# Reading the interface of a minibinder and an ACT domain protein

The target is an ACT domain-containing protein from the Terrabacteria group, possibly just one domain of it. The site spans several strands, their neighbouring loops and one side of a helix.

Target sequence: MLIKQLSVFIENKEGRLKDVTQVLRKHNINIASFSLADTAEYGMLRMIVSDPDKGRQVLKEEGFSVKLTDVIAVKISQQPGTLNEVLNIIFEAGLSIEYMYTLATTGRDTSIIMKASDLNCALEELKRNGYEVCSAKEAYEINNIANK

Starting design, a 93-residue minibinder: GLIEAVNRYFDTFMKALWGAMQDIFRIVKGLEALLNGDLDHPYVPLVSQYNSDQAREILKEAKAIRKVLSEEFREYLKMFNAWDELKDKIKAQ

The predicted pose of the binder on its target:
Amino acid sequence: MLIKQLSVFIENKEGRLKDVTQVLRKHNINIASFSLADTAEYGMLRMIVSDPDKGRQVLKEEGFSVKLTDVIAVKISQQPGTLNEVLNIIFEAGLSIEYMYTLATTGRDTSIIMKASDLNCALEELKRNGYEVCSAKEAYEINNIANK
Amino acid sequence: GLIEAVNRYFDTFMKALWGAMQDIFRIVKGLEALLNGDLDHPYVPLVSQYNSDQAREILKEAKAIRKVLSEEFREYLKMFNAWDELKDKIKAQ
């Protein structure tokens, strides 16, 4: 089950990250998780939000370069070795991981966002090895303030 | 279809260009750290084979490449935005 990540390209200028978050807040879009990949002059802001299609549209209307990127979210326990087992499953399938970051930590469980070289293959291998993946609905609602 | 093929073209080009920008950024940071004696910096291992004279020369070249890549990325974003607008117009029909 693939989920949609917002990928926003920002110049490394003061206040641009704040501008993105303010636009999303104005339109009642919650940010469940984010990660910033950076270079000298540009950053790529990766976000899981409550409404990715609306998020793309409203950010585009504000002049940002934005796209939706397919990713997976895998549920792992916080026990030692669990993340390493997930990484080994991906490696043994002949895949590479482009990046990953935390989606959420709820009690004893953590969901990890992962972009791999072949997402459908990664998804199938993780499921075959007994790992749960977040549904799109689950991922988009995971820190929804309006429901809590 | 044609939209998917053009999307794949932009995705492939973006990944290559972004990767090169990240590599050159890390090389520049590693060389700066090496020249400043910050040997614990996580990017120093990328460039630790160079002596000070080599590091200074390569740093000059790396900064020039960084400037070119940043200019290329700015042009990529212009093309991506234009294509993204065209996609939206096609879908609205």
């Amino acid at each position: 089950m693939l989920i949609k990540q917002l990928s926003v390209f920002i110049e490394n200028k003061e206040g641009r990250l704040k501008d993105v978050t303010q636009v999303l807040r104005k339109h009642n879009i919650n940010i469940a998780s984010f990660s910033l990949a950076d270079t000298a002059e540009y950053g790529m802001l990766r976000m899981i939000v409550s409404d990715p299609d609306k998020g793309r549209q409203v950010l585009k209307e504000e002049g940002f370069s934005v796209k939706l990127t397919d990713v997976i979210a895998v549920k792992i326990s916080q026990q030692p070795g669990t993340l390493n087992e997930v990484l080994n499953i991906i490696f043994e399938a002949g895949l590479s991981i482009e990046y990953m970051y935390t989606l959420a930590t709820t009690g004893r469980d953590t969901s990890i966002i992962m972009k791999a070289s072949d997402l459908n293959c990664a998804l199938e291998e993780l499921k075959r090895n007994g790992y749960e993946v977040c549904s799109a609905k689950e991922a988009y609602e995971i820190n929804n303030i309006a429901n809590k | 279809g044609l939209i998917e093929a053009v999307n794949r073209y932009f995705d492939t080009f973006m990944k290559a260009l972004w990767g090169a920008m990240q590599d050159i950024f890390r090389i520049v940071k590693g060389l700066e750290a090496l020249l400043n004696g910050d040997l614990d910096h996580p990017y120093v291992p990328l460039v630790s084979q160079y002596n000070s004279d080599q590091a200074r020369e390569i740093l000059k070249e790396a900064k020039a490449i960084r400037k070119v890549l940043s200019e290329e990325f700015r042009e990529y974003l212009k093309m991506f935005n234009a294509w993204d607008e065209l996609k939206d117009k096609i879908k609205a029909q």

All structures and outcomes here come from computation, and none has been measured in the laboratory. Each mutant is made from the best design so far and compared with it, and its substitutions are carried forward only if it comes out ahead.

## The binder's two helices at the site

Q: What does W18S, in the binder's first helix, do?

A: It is expected to hurt. Trp18 lies against the target's Ala37, Thr39, Tyr42, Gly43 and Met44. Serine is probably too small to cover that patch, and the mutant has no reliable modelled position on the target.

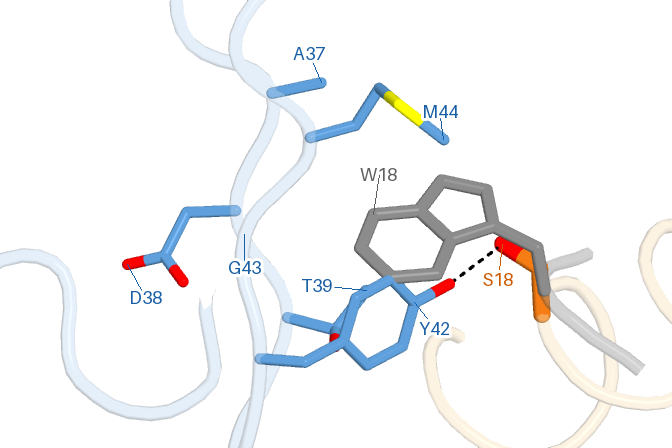
W18S, with the old side chain gray, the new one orange and target residues, including Thr39, Tyr42 and Met44, blue. In every panel, a dashed line is a polar contact in that particular model; the text follows the consensus of the predictions, so the two can differ.

Q: How does D84W, in the second helix, fare?

A: Predicted affinity is lower. Asp84 forms salt bridges with Arg56 and Lys60 on the target's helix, plus a backbone hydrogen bond to Lys60. Tryptophan merely rests against Arg56, which apparently does not compensate in this design.

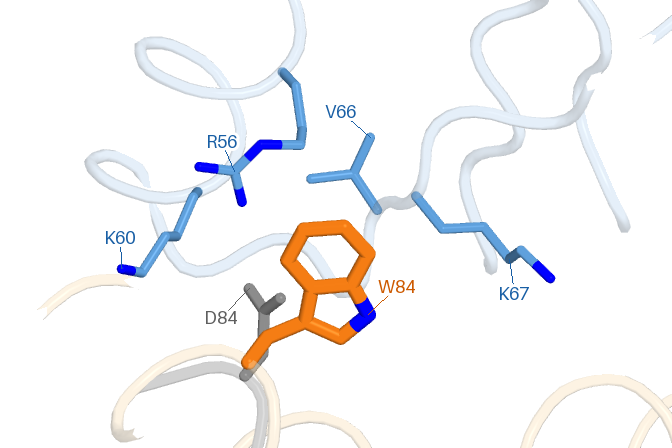
D84W beside target Arg56, Lys60, Val66 and Lys67.

Q: What follows from L77Y, also in the second helix?

A: Computed binding goes down sharply. Leu77 nestles against the target's Phe9 and Tyr42, whereas the mutant cannot be placed with confidence. A larger ring with a polar tip may not fit against these aromatic side chains.

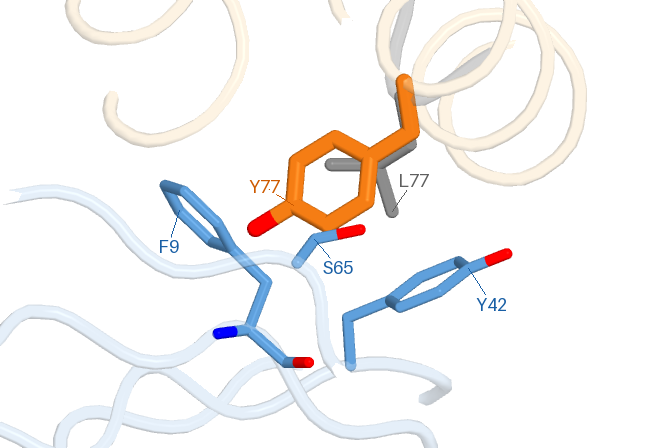
L77Y laid onto the earlier design's pose, with target Phe9, Tyr42 and Ser65.

Q: What about L77P at the same position?

A: This too is predicted to be severely damaging, and no dependable complex emerges. Proline probably cannot reproduce leucine's fit against target Phe9 and Tyr42, and it tends to disrupt helices because it lacks a backbone NH.

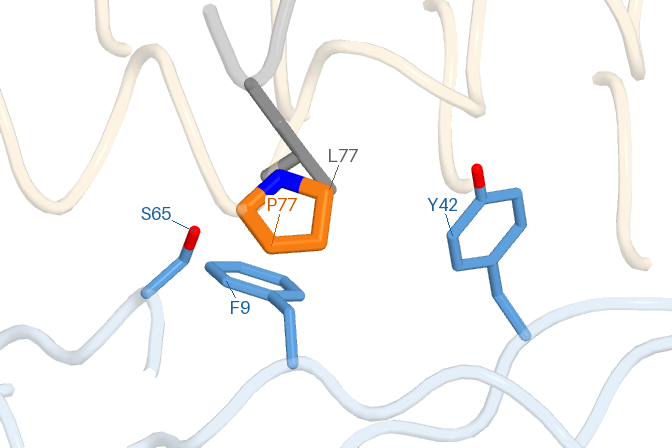
L77P overlaid on the earlier design's pose, near target Phe9, Tyr42 and Ser65.

## Opposite the target's helix

Q: What happens when D84I and E85K come together?

A: The mutant scores below the starting design, and its placement is uncertain. Isoleucine cannot form Asp84's salt bridges, and lysine puts a positive charge where Glu85 grazed the target's Lys60. Either substitution could be responsible.

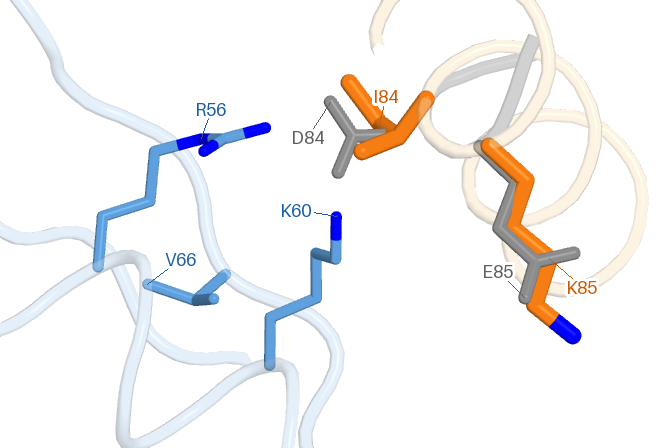
D84I and E85K with target Arg56, Lys60 and Val66.

Q: One turn along the helix, what does D88S do?

A: It is predicted to be tolerated, but brings no gain and is not kept. Asp88's salt bridges to target Arg56 and Lys60 give way to a serine hydrogen bond to Lys60. The binder's Asp84 also settles against Lys60, perhaps cushioning the loss.

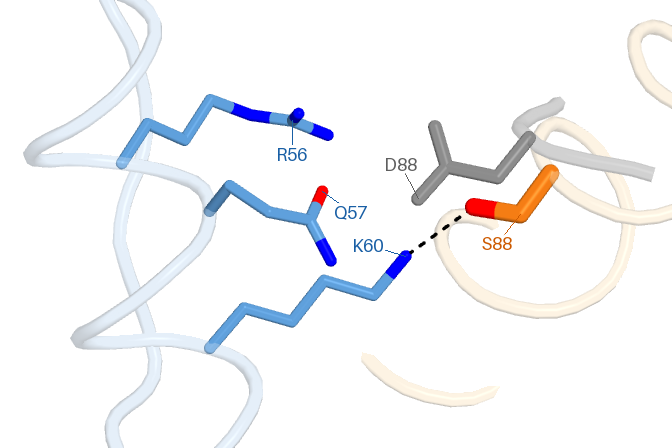
D88S beside target Arg56, Gln57 and Lys60.

## Around the target's strands

Q: How does F80L, in the second helix, compare?

A: Computed binding is about unchanged, and Phe80 stays. Its ring lies on the target's Val66 and Lys67, while leucine only brushes target Phe9, and the binder's Met14 loses its own contact with Phe9. The contacts do not explain why this costs so little.

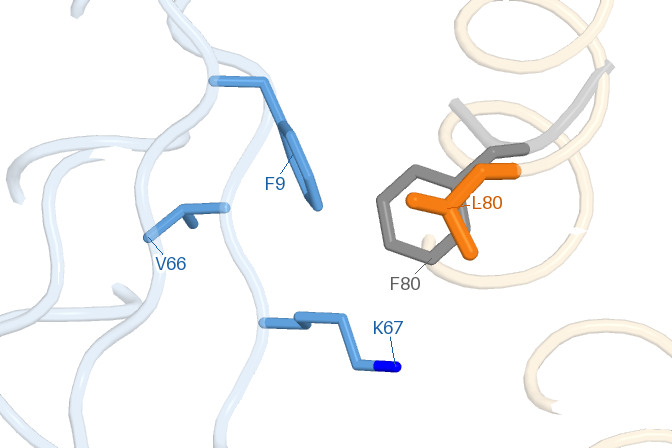
F80L with target Phe9, Val66 and Lys67.

Q: Back in the first helix, what is the effect of W18Q?

A: Predicted affinity is lower. In place of tryptophan's broad contact, glutamine just skims target Phe9 and Met44. The binder's Met21 and Arg66 also lose touch with target Thr39 and Ala40, respectively. New contacts, from binder Phe80 to target Ser65 and binder Glu85 to target Lys60, seem not to make up for the missing ring.

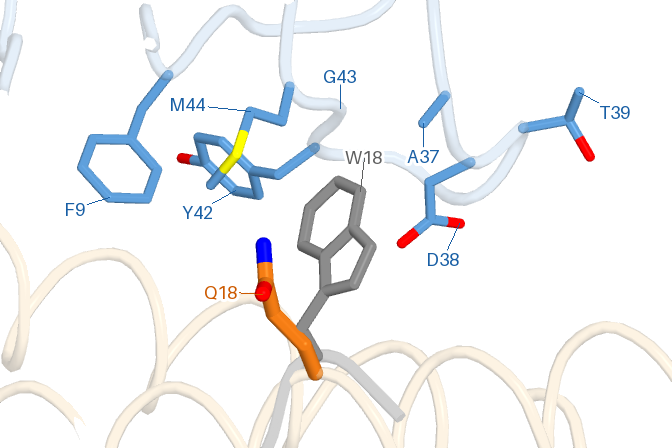
W18Q among target residues including Phe9, Thr39, Tyr42 and Met44.

Q: What does D11S, earlier in that helix, do?

A: It is expected to hurt badly. Asp11 forms a salt bridge with the target's Lys67, and the serine mutant finds no convincing arrangement on the target. This suggests that the charge pair helps to anchor the helix.

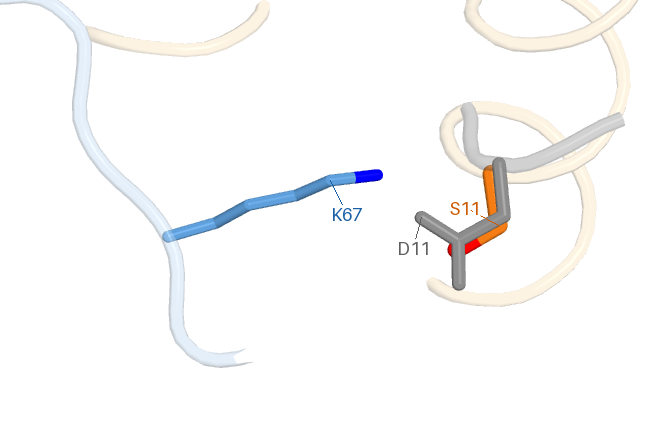
D11S beside target Lys67.

Q: And F10L, next door?

A: It is expected to help, and the mutant becomes the best design so far. Neither side chain makes lasting contact with the target, although binder Phe80 gains a contact with target Ser65. A shift in the binder's own packing is possible, but the contacts give no direct explanation.

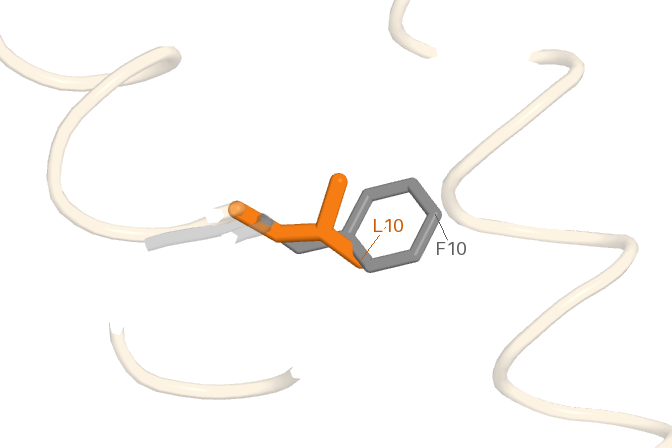
F10L, with no target residue close enough to be drawn.

Q: With Leu10 in place, what comes of Q22L plus F80V?

A: The mutant scores far below the best design so far and has no trustworthy pose. Gln22, in the first helix, only grazes target Ala37, Asp38 and Thr39, while Phe80 covers target Ser65, Val66 and Lys67. Valine is short and poorly suited to helices, but neither substitution is tested alone.

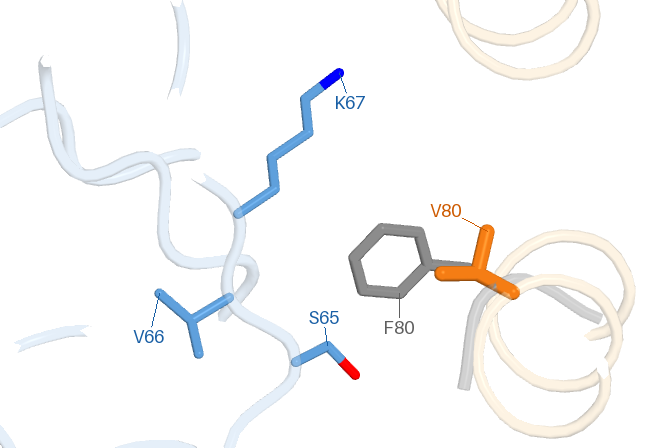
F80V laid onto the earlier design's pose, with target Ser65, Val66 and Lys67.

Q: How do M14E and E85N, one in each helix, fare together?

A: Computed binding goes up, and both are carried forward. Met14 touches target Phe9 and Met44; glutamate keeps the Phe9 contact and adds a salt bridge to target Lys67. Meanwhile Glu85, which by now has a salt bridge to target Lys60, gives way to an asparagine that hydrogen-bonds to it. The extra acid at Lys67 is a plausible cause, though the credit belongs to the pair.

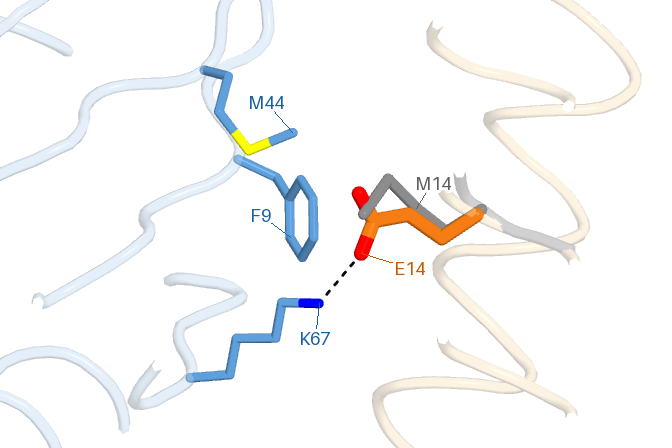
M14E with target Phe9, Met44 and Lys67.

## The loop and helix flanking the site

Q: What does the charge reversal R66E, in the second helix, do?

A: It is predicted to be advantageous and joins the best design so far. Arginine and glutamate both lean on Ala40 in the target's loop, so the contacts leave the gain unexplained. The change in charge may act over a longer range or within the binder.

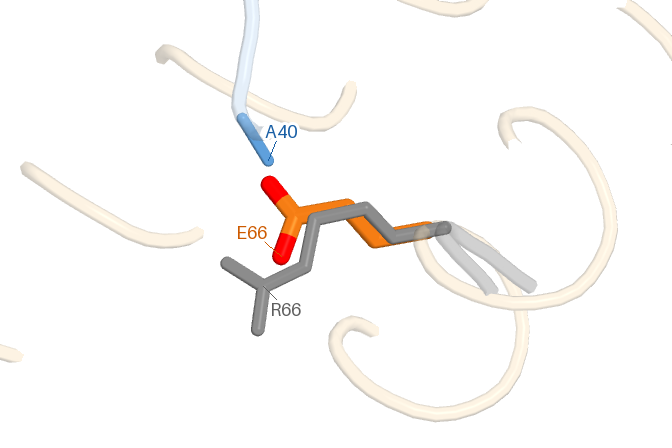
R66E beside target Ala40.

Q: What if D84E lengthens the acid facing the target's helix?

A: Predicted affinity holds about level, so Asp84 stays. Glutamate keeps the salt bridge to target Arg56 but loses the links to Lys60. Binder Asn85 and Asp88 also reach that lysine, which may make those links dispensable.

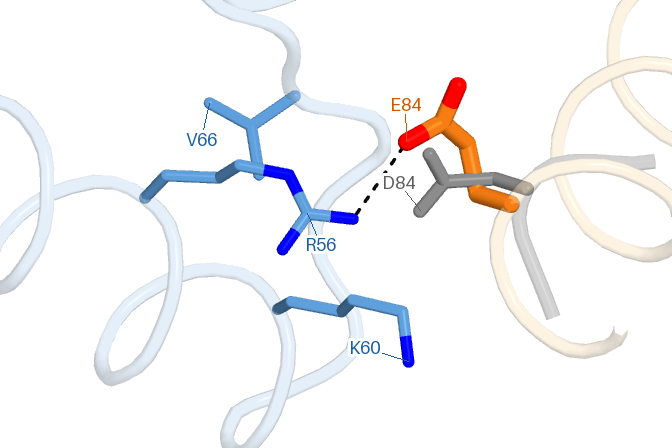
D84E with target Arg56, Lys60 and Val66.

Q: What is the result of K15H, in the first helix, with D84Y?

A: The pair scores about the same and is not adopted. Histidine still touches target Glu98 without Lys15's salt bridge, but it also removes a close approach of like charges at target Lys115. Tyrosine trades Asp84's salt bridges for contact with target Lys67. Gains and losses may cancel, so an acid at position 84 does not appear essential in every setting.

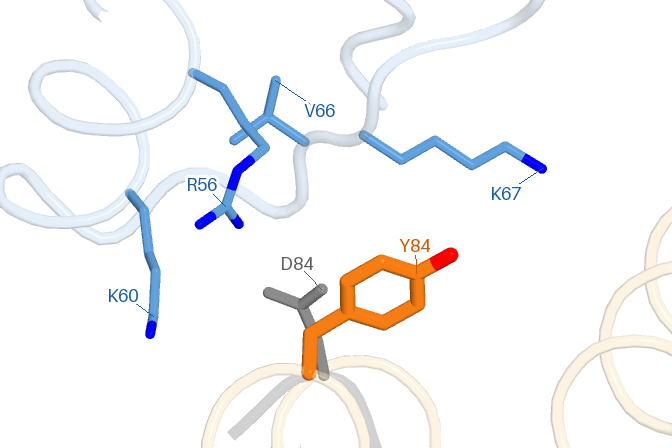
D84Y near target Arg56, Lys60, Val66 and Lys67.

## The patch around target Thr39

Q: How do W18F and F25H, both in the first helix, compare?

A: They are predicted to be tolerated, with no gain to carry forward. Phenylalanine keeps tryptophan's contacts apart from target Tyr42. His25 stays on target Thr39 and Ala40, losing Phe25's contact with target Asp38 but hydrogen-bonding to the Ala40 backbone. A smaller ring at position 18 seems adequate, at least alongside His25.

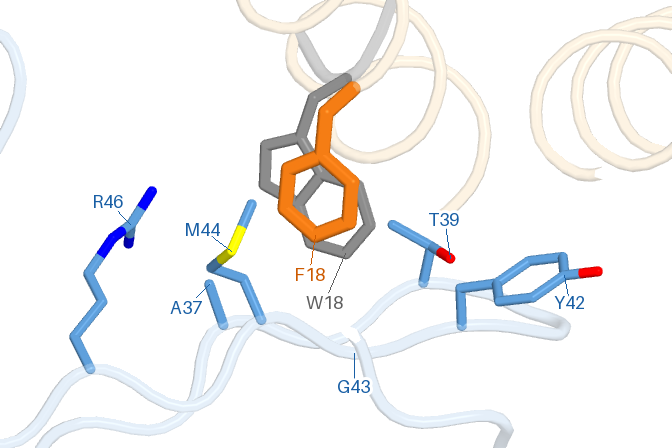
W18F among target residues including Ala37, Thr39, Tyr42 and Met44.

Q: What does W18S do in the design as it now stands?

A: Computed binding goes down steeply. Serine holds no stable contact with the stretch from target Ala37 to Met44 where tryptophan sits. The gains elsewhere apparently cannot replace that packing.

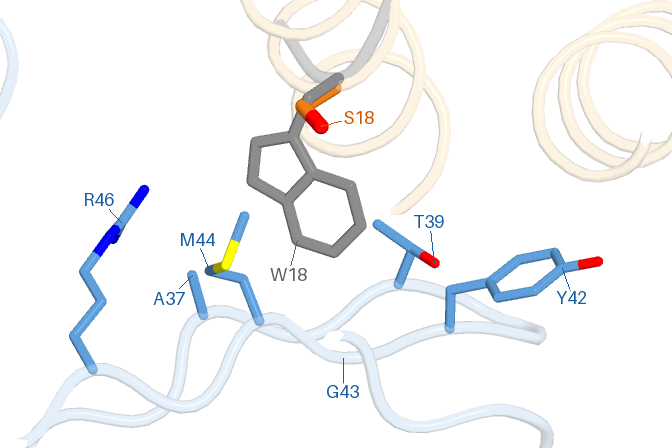
W18S with target Ala37, Thr39, Tyr42, Gly43, Met44 and Arg46.

## The whole interface

The best design overall carries F10L, M14E, R66E and E85N. It scores far above the start, and its interface is predicted with confidence.

Final sequence: GLIEAVNRYLDTFEKALWGAMQDIFRIVKGLEALLNGDLDHPYVPLVSQYNSDQAREILKEAKAIEKVLSEEFREYLKMFNAWDNLKDKIKAQ

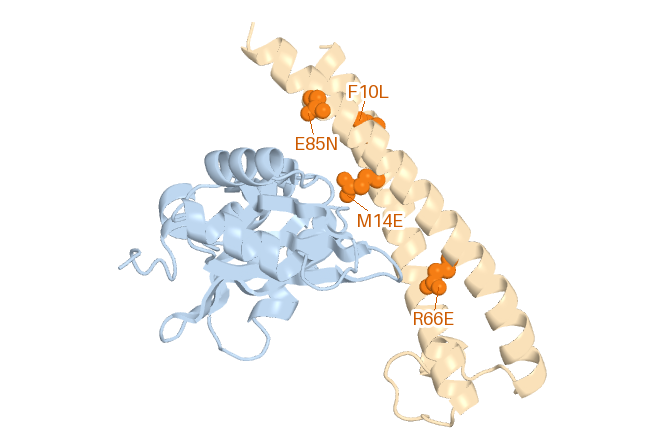
The final complex, with the target pale blue, the binder pale orange and side chains that differ from the start as orange spheres.

The predictions favor a hydrophobic centre: an aromatic ring at binder position 18, and leucine at 77 against target Phe9 and Tyr42. Binder Met21, Phe25, Phe73 and Phe80 extend this surface, with leucine tolerated at 80.

Around that centre they favor acids facing the target's basic residues, above all Asp11 at target Lys67. Glu14, favored together with Asn85, reaches the same lysine. Binder Asp84 and Asp88 meet target Arg56 and Lys60 but allow some substitution. Leu10 and Glu66 are also preferred in the binder, for less clear reasons.

The predictions advise against serine or glutamine at 18, tyrosine or proline at 77, serine at 11, tryptophan at 84, and the pairs D84I with E85K and Q22L with F80V.